User: The target is a nucleotidyltransferase family protein from Alphaproteobacteria, and the binder is an 89-residue minibinder.
Target sequence: MMITNEPLIRSFLMLSDALVATSDDWWVIGSAAVALHGGQVGHLKDIDVLMSARDADALIKQVGATRGEPDRSEQFRSQVFGVWNAPPVPVEVFGGFRLATDDGWKDVAFSSREAVKIGAATLFIPSKSDLIAVLHTFGRPKDLGRAALLVG
Starting binder: SEEEERELEELVEKLEALLDEQGPGGSESPRDLLARAIEAAPGLNALSVVEEFHDVVEDAAARDPAYRPLDKALGPVYVEFVEEQQARQ

A model of the two together, with the target as the first chain:
């Protein structure tokens, strides 16, 4: 599947450029990752990026993103959160992202990392199976709907 | 783009009005309410409308606990809708 939305493509280029010097692996997740896997997502309101707390803090400073707090959830938290509004599709940065489990809070990270080329941008996403698994674990209706888009 | 942002704002306003008319204790089933949301925006992609309406209900439930039962009930219906659309494609 080919992404043809020009504002989204420009946002991916800006993101890739900003993340060229990160210390740790990062992933696009959420609806944008579904789109990069070829899923037929609707309107993309933002691009969610999962990264280390240190890289998220550095990115926020580098691009002048607005530091804040993500929506509170019993299920997940971030050590660092910021919103970068300069791209046409805003980027939300989740540094040190954790998920509540029966054994306490666990860092979210993937054993997979796939490169996707969008124009000159290189973006990293979890494998389809890892993305489906994490979406099911998040378990919100929108996450389950996103997982369903990947199965088709 | 500014035009896409304006269209989204208009959609959100329509969906908020629909939710306000029903209230948290409305008698319509979640499935029928979702169908009404789609009908309120007939020129737009149904999956986009349904996802946006779900966001509107989530926001309402965050501000007013009376909407939490509706928010919880809408989730499975939304997932079922997405699965049905994928099966048709």
């Amino acid at each position: 599947m080919m992404i043809t939305n020009e504002p989204l493509i420009r946002s991916f280029l800006m993101l890739s450029d900003a993340l060229v010097a990160t210390s740790d692996d990062w992933w696009v997740i959420g609806s944008a990752a579904v789109a990069l896997h070829g899923g037929q997502v609707g309107h993309l309101k933002d691009i969610d990026v999962l990264m280390s707390a240190r890289d998220a803090d550095a990115l926020i400073k580098q691009v002048g993103a607005t530091r804040g707090e993500p929506d509170r959830s019993e299920q997940f938290r971030s050590q660092v959160f910021g919103v970068w509004n300069a791209p046409p599709v805003p980027v939300e940065v989740f540094g040190g992202f954790r998920l509540a489990t029966d054994d306490g809070w666990k860092d979210v990270a993937f054993s997979s990392r796939e490169a996707v080329k969008i124009g000159a941008a290189t973006l990293f996403i979890p494998s389809k199976s890892d993305l489906i698994a994490v979406l099911h674990t998040f378990g919100r209706p929108k996450d389950l709907g996103r997982a369903a888009l990947l199965v088709g | 783009s500014e035009e896409e942002e304006r269209e989204l704002e208009e959609l959100v306003e329509k969906l908020e009005a629909l939710l306000d008319e029903q209230g948290p204790g409305g008698s319509e089933s979640p499935r029928d309410l979702l169908a009404r949301a789609i009908e309120a925006a007939p020129g737009l992609n149904a999956l986009s409308v349904v996802e946006e309406f779900h966001d509107v209900v989530e926001d309402a439930a965050a501000r007013d606990p009376a909407y939490r039962p509706l928010d919880k009930a809408l989730g499975p219906v939304y997932v079922e809708f997405v699965e049905e659309q994928q099966a048709r494609q």
Every structure and every outcome discussed here comes from computation, not from an experiment, so each binding effect is only a prediction. The first variant is S48Y + V82H, one mutation on binder helix 3 and one on helix 4. How does it compare with the start?

Advisor: It is predicted to bind more weakly, so the starting design remains the running best. There, the binder's S48 hydrogen-bonds to the backbone of the target's H43, and V82 packs against the target's A148 and L149. The variant has no reliably modelled pose, so its new contacts can't be read. One likely factor is that histidine is more polar than valine and suits those two nonpolar residues less well, but the large Y48 could matter just as much.

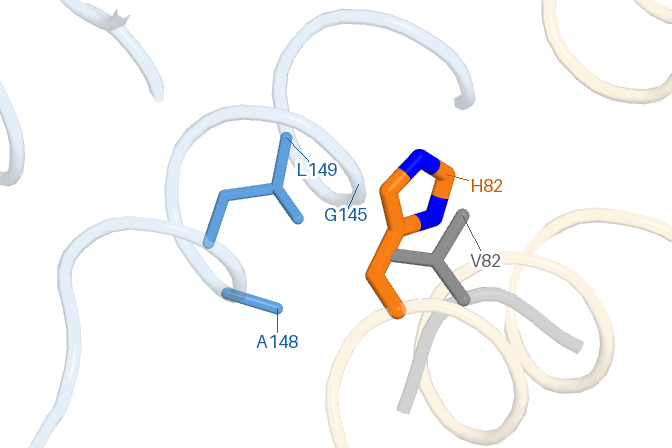
Close-up of V82H near the target's G145, A148 and L149, with the old side chain in gray, the new one in orange and the target's residues in blue. Only one of the repeated predictions is pictured each time, with dashes for its possible hydrogen bonds; the text counts only contacts that most of the models share.

User: What about Y78A + Q86F, both on helix 4?

Advisor: The calculation strongly disfavors it, and the start stays in place. Y78 packs on the target's G145, while Q86 packs on L149 and hydrogen-bonds to that residue's backbone. Alanine is far smaller than tyrosine, and phenylalanine's side chain can't make glutamine's hydrogen bond, so both sites plausibly lose something. The model is unsure how this variant docks, and the two effects can't be separated.

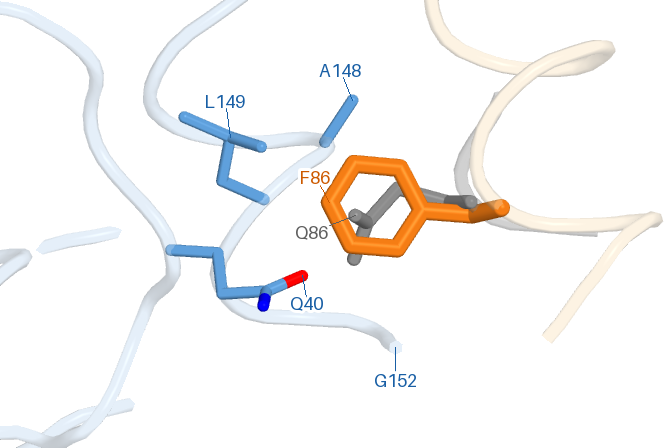
Close-up of Q86F near the target's Q40, A148, L149 and G152, with the variant laid onto the earlier design's pose.

User: And G75A + Y78L, again on helix 4?

Advisor: This variant falls far behind the running best in the prediction, so neither mutation is kept. G75 only grazes the target's P141, and Y78 packs on G145. Leucine is still nonpolar but lacks tyrosine's ring and hydroxyl, while alanine adds a little bulk at 75. With no dependable pose, the contacts don't show which change matters.

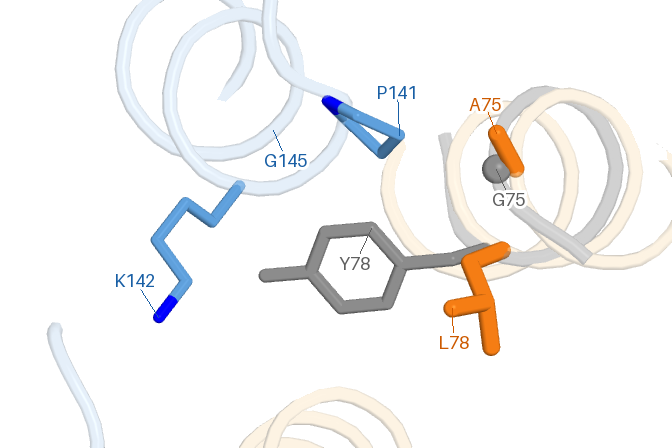
Close-up of G75A and Y78L near the target's P141, K142 and G145, with the variant laid onto the earlier design's pose.

User: Next is D71Y + Q86K. D71 has no steady contact with the target in the start.

Advisor: It is predicted to bind far more tightly, and both mutations carry forward. Y71 now packs on the target's P141, a pairing that fits an aromatic ring beside a nonpolar residue. K86 gives up Q86's contacts with L149 and hydrogen-bonds to the backbones of A148 and V151 instead. Elsewhere, L47 gains packing on V41, L74 on P141 and Y78 on K142, while E58 loses its salt bridge with K142. The pair shares the credit.

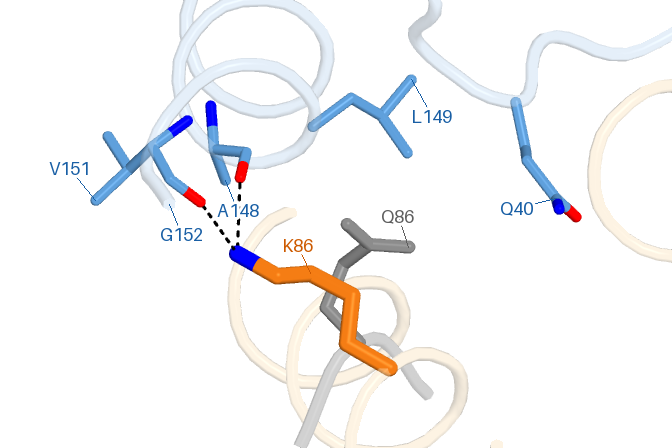
Close-up of Q86K near the target's Q40, A148, L149, V151 and G152.

User: Now D55M + E58R + L74F, two mutations on helix 3 and one on helix 4.

Advisor: It comes out far behind, and the running best is unchanged. In that design, D55 forms salt bridges with the target's K45 and K142, E58 forms one with R140, and L74 packs on P141. Methionine has no charge to offer the lysines, and R58 would put a positive charge near positive residues, which probably counts against the variant. F74 may contribute too, but the modelled pose is too uncertain to tell.

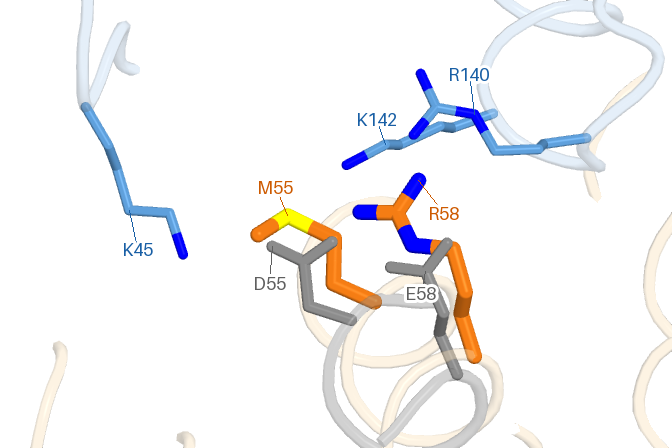
Close-up of D55M and E58R near the target's K45, R140 and K142, with the variant laid onto the earlier design's pose.

User: How about N45Q + L74Y? N45 sits in a loop, and L74 is on helix 4.

Advisor: The calculation disfavors this one by a wide margin, so N45 and L74 stay. Position 45 changes little: N45 lightly touches the target's G42, and Q45 lightly touches V41 and G42. The clearer difference is at 74, where leucine's packing on P141 disappears and tyrosine finds no steady partner. Tyrosine's extra size may be hard to place there, though N45Q isn't ruled out as a cause.

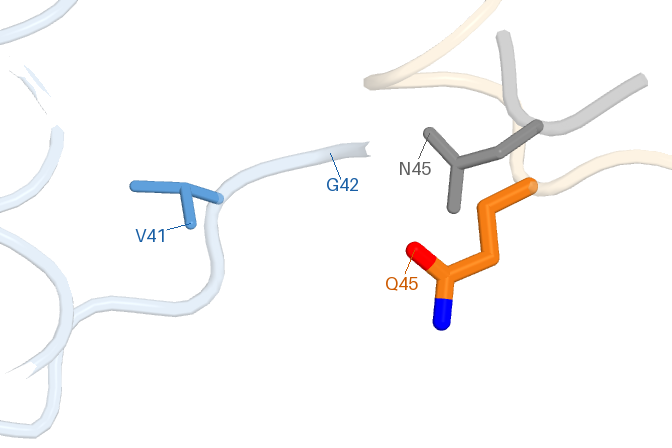
Close-up of N45Q near the target's V41 and G42.

User: Then N45E + S48T, in the same loop and at the start of helix 3?

Advisor: This variant is predicted to bind more tightly and becomes the running best. E45 makes only light contact with the target's V41 and G42. T48 keeps serine's hydrogen bond to the backbone of H43 and also packs on H43, which fits threonine's extra methyl group. L8 gains packing on H43 and V79 on A148, while L74 and Y78 lose packing on P141 and V82 loses it on G145. Which mutation matters more is unresolved.

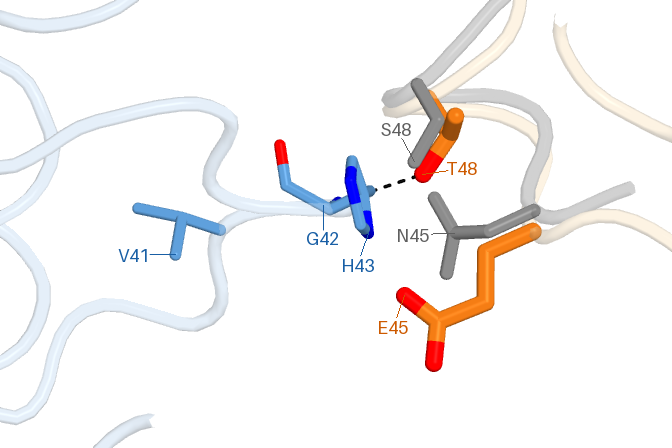
Close-up of N45E and S48T near the target's V41, G42 and H43.

User: What does E39A + L47Q do? E39 is on helix 2 and L47 on helix 3.

Advisor: It comes out ahead, and both mutations are kept. Position 39 has no steady contact with the target before or after, so the contacts don't explain any effect it has. At 47, leucine packs on the target's V41, whereas glutamine packs on V41, G42 and L149. Glutamine's longer side chain may help it touch more of the surface, but its share of the gain isn't isolated.

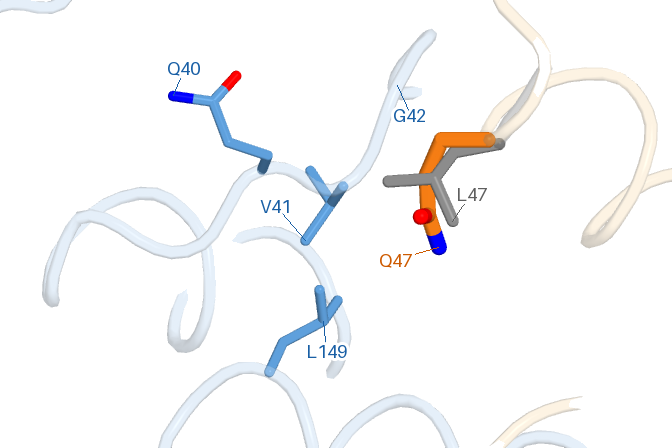
Close-up of L47Q near the target's Q40, V41, G42 and L149.

User: And E51K + E58K, which reverses two charges on helix 3?

Advisor: It is predicted to bind far more weakly, so both glutamates remain. In the running best, E51 forms a salt bridge with the target's R146 and E58 forms one with K142. Lysine at either position would set positive charge against positive charge, a plausible reason for the drop. The model doesn't settle on a convincing pose, so the two sites can't be ranked.

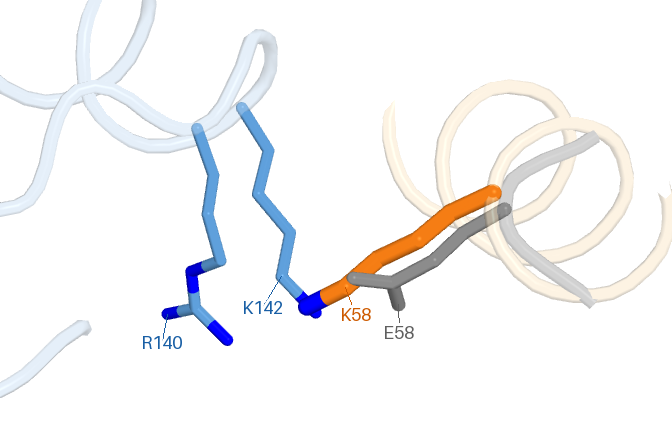
Close-up of E58K near the target's R140 and K142, with the variant laid onto the earlier design's pose.

User: Consider H54V + Y71R + Y78L, one mutation on helix 3 and two on helix 4. Y78L has come up before, alongside G75A.

Advisor: The calculation favors this variant, and all three mutations carry forward. V54 touches the target's P141 and K142 more lightly than H54 does. R71 still packs on P141, and L78 keeps G145 but drops K142. E51 also trades its salt bridge with R146 for a hydrogen bond to the backbone of G42, while T48 stops packing on H43. These contacts don't clearly explain the gain. They do show that Y78L can belong to a favored combination, so its earlier setback may have depended on its partner or on the surrounding design.

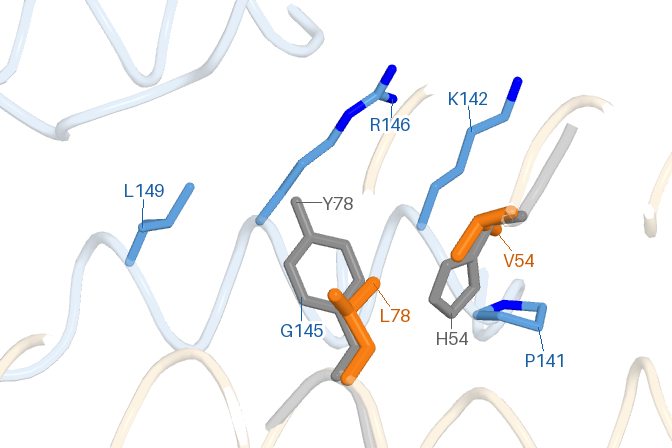
Close-up of H54V and Y78L near the target's P141, K142, G145, R146 and L149.

User: Next, E51I + L74I + L78P?

Advisor: It lands far behind in the prediction, and none of the three is kept. E51 hydrogen-bonds to the backbone of the target's G42, L74 brushes P141, and L78 packs on G145. Proline tends to disrupt helices, so L78P is a likely problem in the middle of helix 4. Isoleucine at 51 also can't replace glutamate's hydrogen bond. The variant's own pose is too doubtful to divide the blame.

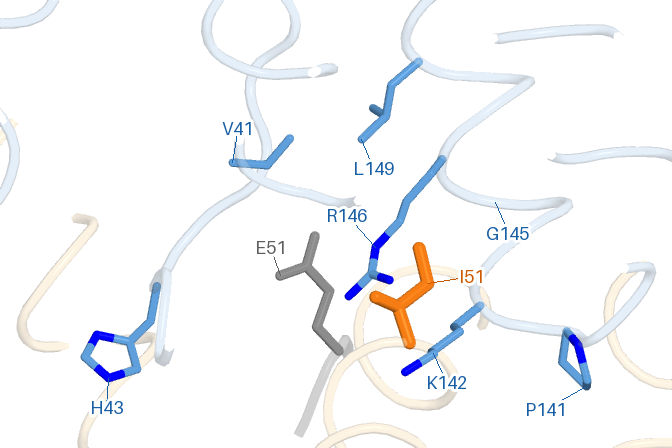
Close-up of E51I near the target's V41, H43, P141, K142, G145, R146 and L149.

User: What about L8P + L78Q + V82A, on helices 1 and 4?

Advisor: This variant is predicted to bind far more weakly, so the running best holds. P8 loses L8's packing on the target's H43. Q78 swaps packing on G145 for a hydrogen bond to the backbone of P141, and A82 still packs on A148 and L149. E51 returns to its salt bridge with R146 and T48 packs on H43 again, but K86 loses its hydrogen bond to A148's backbone. Less nonpolar surface at 8 and 78 may be part of the cause, though no single mutation is isolated.

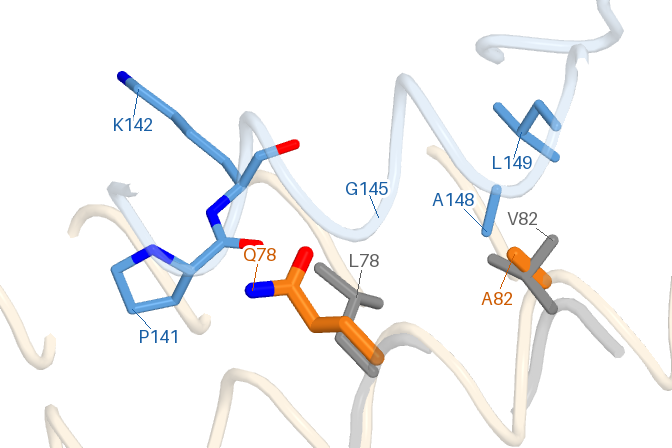
Close-up of L78Q and V82A near the target's P141, K142, G145, A148 and L149.

User: Then E51L + V54A, both on helix 3?

Advisor: The calculation strongly disfavors it, and E51 and V54 stay. L51 packs on the target's V41 and G145 but can't make E51's hydrogen bond to G42's backbone. A54 packs on K142. Meanwhile, Q47 loses its packing on V41 and G42, and V79 loses A148. The new nonpolar contact at 51 evidently doesn't make up for the rest in the prediction.

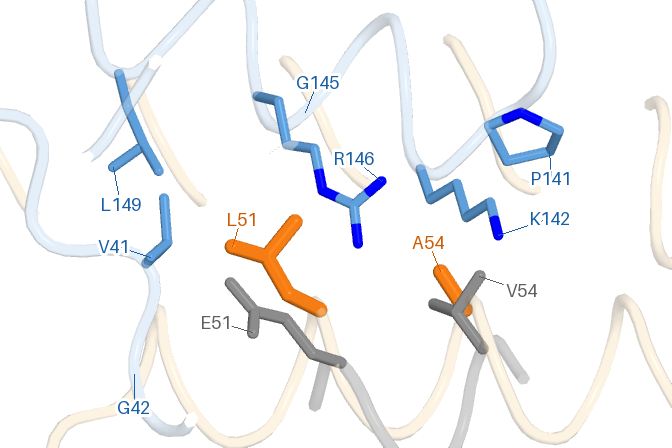
Close-up of E51L and V54A near the target's V41, G42, P141, K142, G145, R146 and L149.

User: And E51F + R71Q + V79R?

Advisor: It trails the running best by a large margin, and all three are dropped. F51 packs on the target's G145 and L149 in place of E51's hydrogen bond to G42, and Q71 still packs on P141. R79 only skims A148 and loses L144, perhaps because a charged side chain suits that nonpolar pair poorly. Q47 gains a hydrogen bond to Q40's backbone and E58 a salt bridge with K142, but Q47 loses V41 and G42, and T48 loses its hydrogen bond to H43.

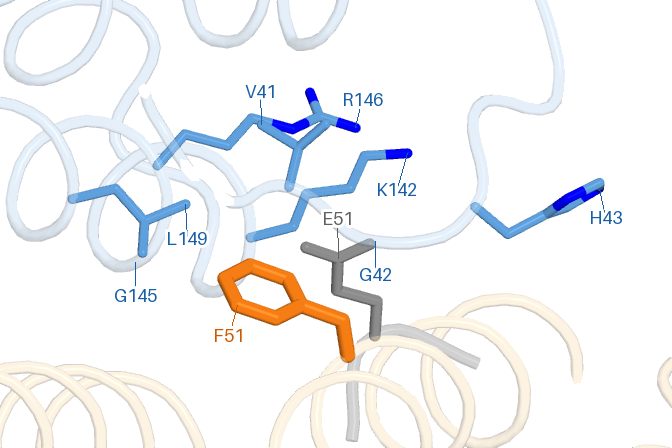
Close-up of E51F near the target's V41, G42, H43, K142, G145, R146 and L149.

User: How does Q47A + E51R + R71M fare?

Advisor: It is predicted to bind far more weakly, and nothing carries forward. The binder adopts a different pose, so the contacts compare only loosely. A47 packs on the target's A148 instead of V41, G42 and L149. M71 still packs on P141. R51 packs on G145 and L149 but sits close to R146, and that repulsion between like charges may contribute.

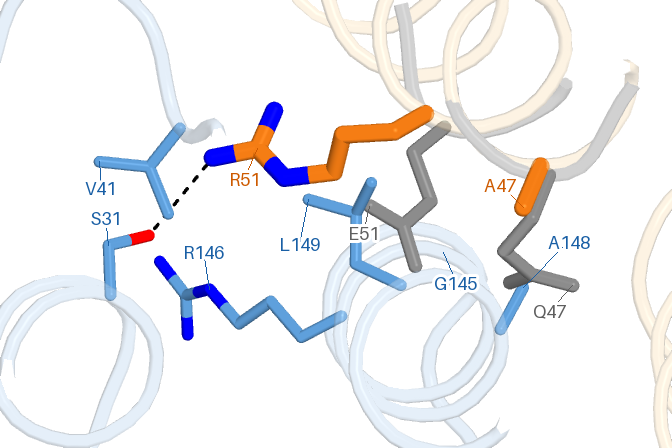
Close-up of Q47A and E51R near the target's S31, V41, G145, R146, A148 and L149, with the old binder laid onto the new pose.

User: And E52Q + G75L + L78E?

Advisor: It comes out far behind, so the running best stands. E52 forms a salt bridge with the target's K45, which neutral glutamine can't do. G75 lightly touches P141 and L144, and L78 packs on G145, so the variant also puts bulk at 75 and charge at a packing site. Any of these could matter, and the model gives no trustworthy pose to decide among them.

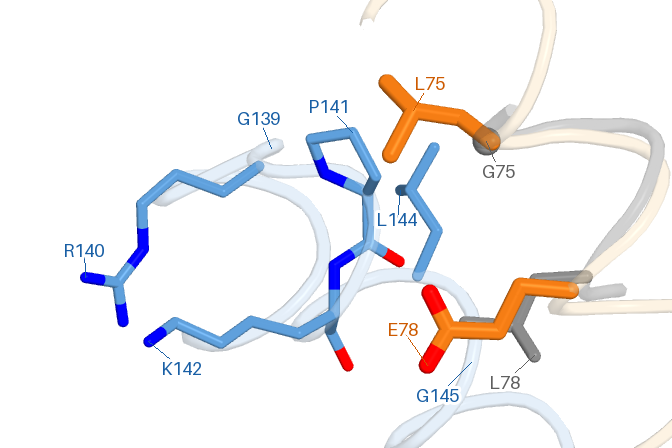
Close-up of G75L and L78E near the target's G139, R140, P141, K142, L144 and G145, with the variant laid onto the earlier design's pose.

User: That was the last variant. Which design is best overall, and what does this target want from a binder?

Advisor: The best is the design that took up H54V + Y71R + Y78L, on top of the mutations kept before it. It is predicted to bind far more tightly than the start.
Final binder: SEEEERELEELVEKLEALLDEQGPGGSESPRDLLARAIAAAPGLEAQTVVEEFVDVVEDAAARDPAYRPLRKALGPVLVEFVEEQKARQ

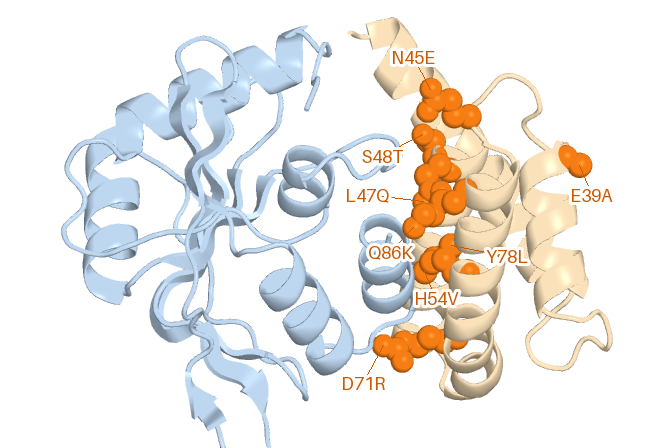
The whole final complex, with the target in pale blue, the binder in pale orange and the side chains that differ from the start shown as orange spheres.

The predictions favor acidic side chains on helix 3, facing the target's basic residues. E52 pairs with K45, D55 with K45 and K142, and E58 with K142 or R140 in some of the models. E51 alternates between R146 and the backbone of G42. Lysine, arginine, isoleucine, leucine and phenylalanine at 51 all appear in strongly disfavored variants, always with other mutations, so keeping glutamate is the safer choice.

Beside them, a small hydroxyl side chain at 48 suits the backbone of H43, and glutamine at 47 spreads over V41, G42 and L149. On helix 4, the predictions favor nonpolar side chains at 78, 79 and 82, against G145, L144, A148 and L149. Leucine at 78 looks good only in the later design, and proline, glutamine and glutamate there all sit in losing combinations. Arginine at 71 lies along P141, but glutamine and methionine make that contact too, so contact alone doesn't explain the preference. Lysine at 86 reaches the backbones of A148 and V151.

The things to avoid are positive charge at 51 or 58, polar or charged replacements at the helix 4 packing sites, and extra bulk at G75. L74 is also best left alone, since phenylalanine, tyrosine and isoleucine all appear in losing variants. Most of these mutations were tried in company, so each lesson is a lean in the predictions, not a proven rule.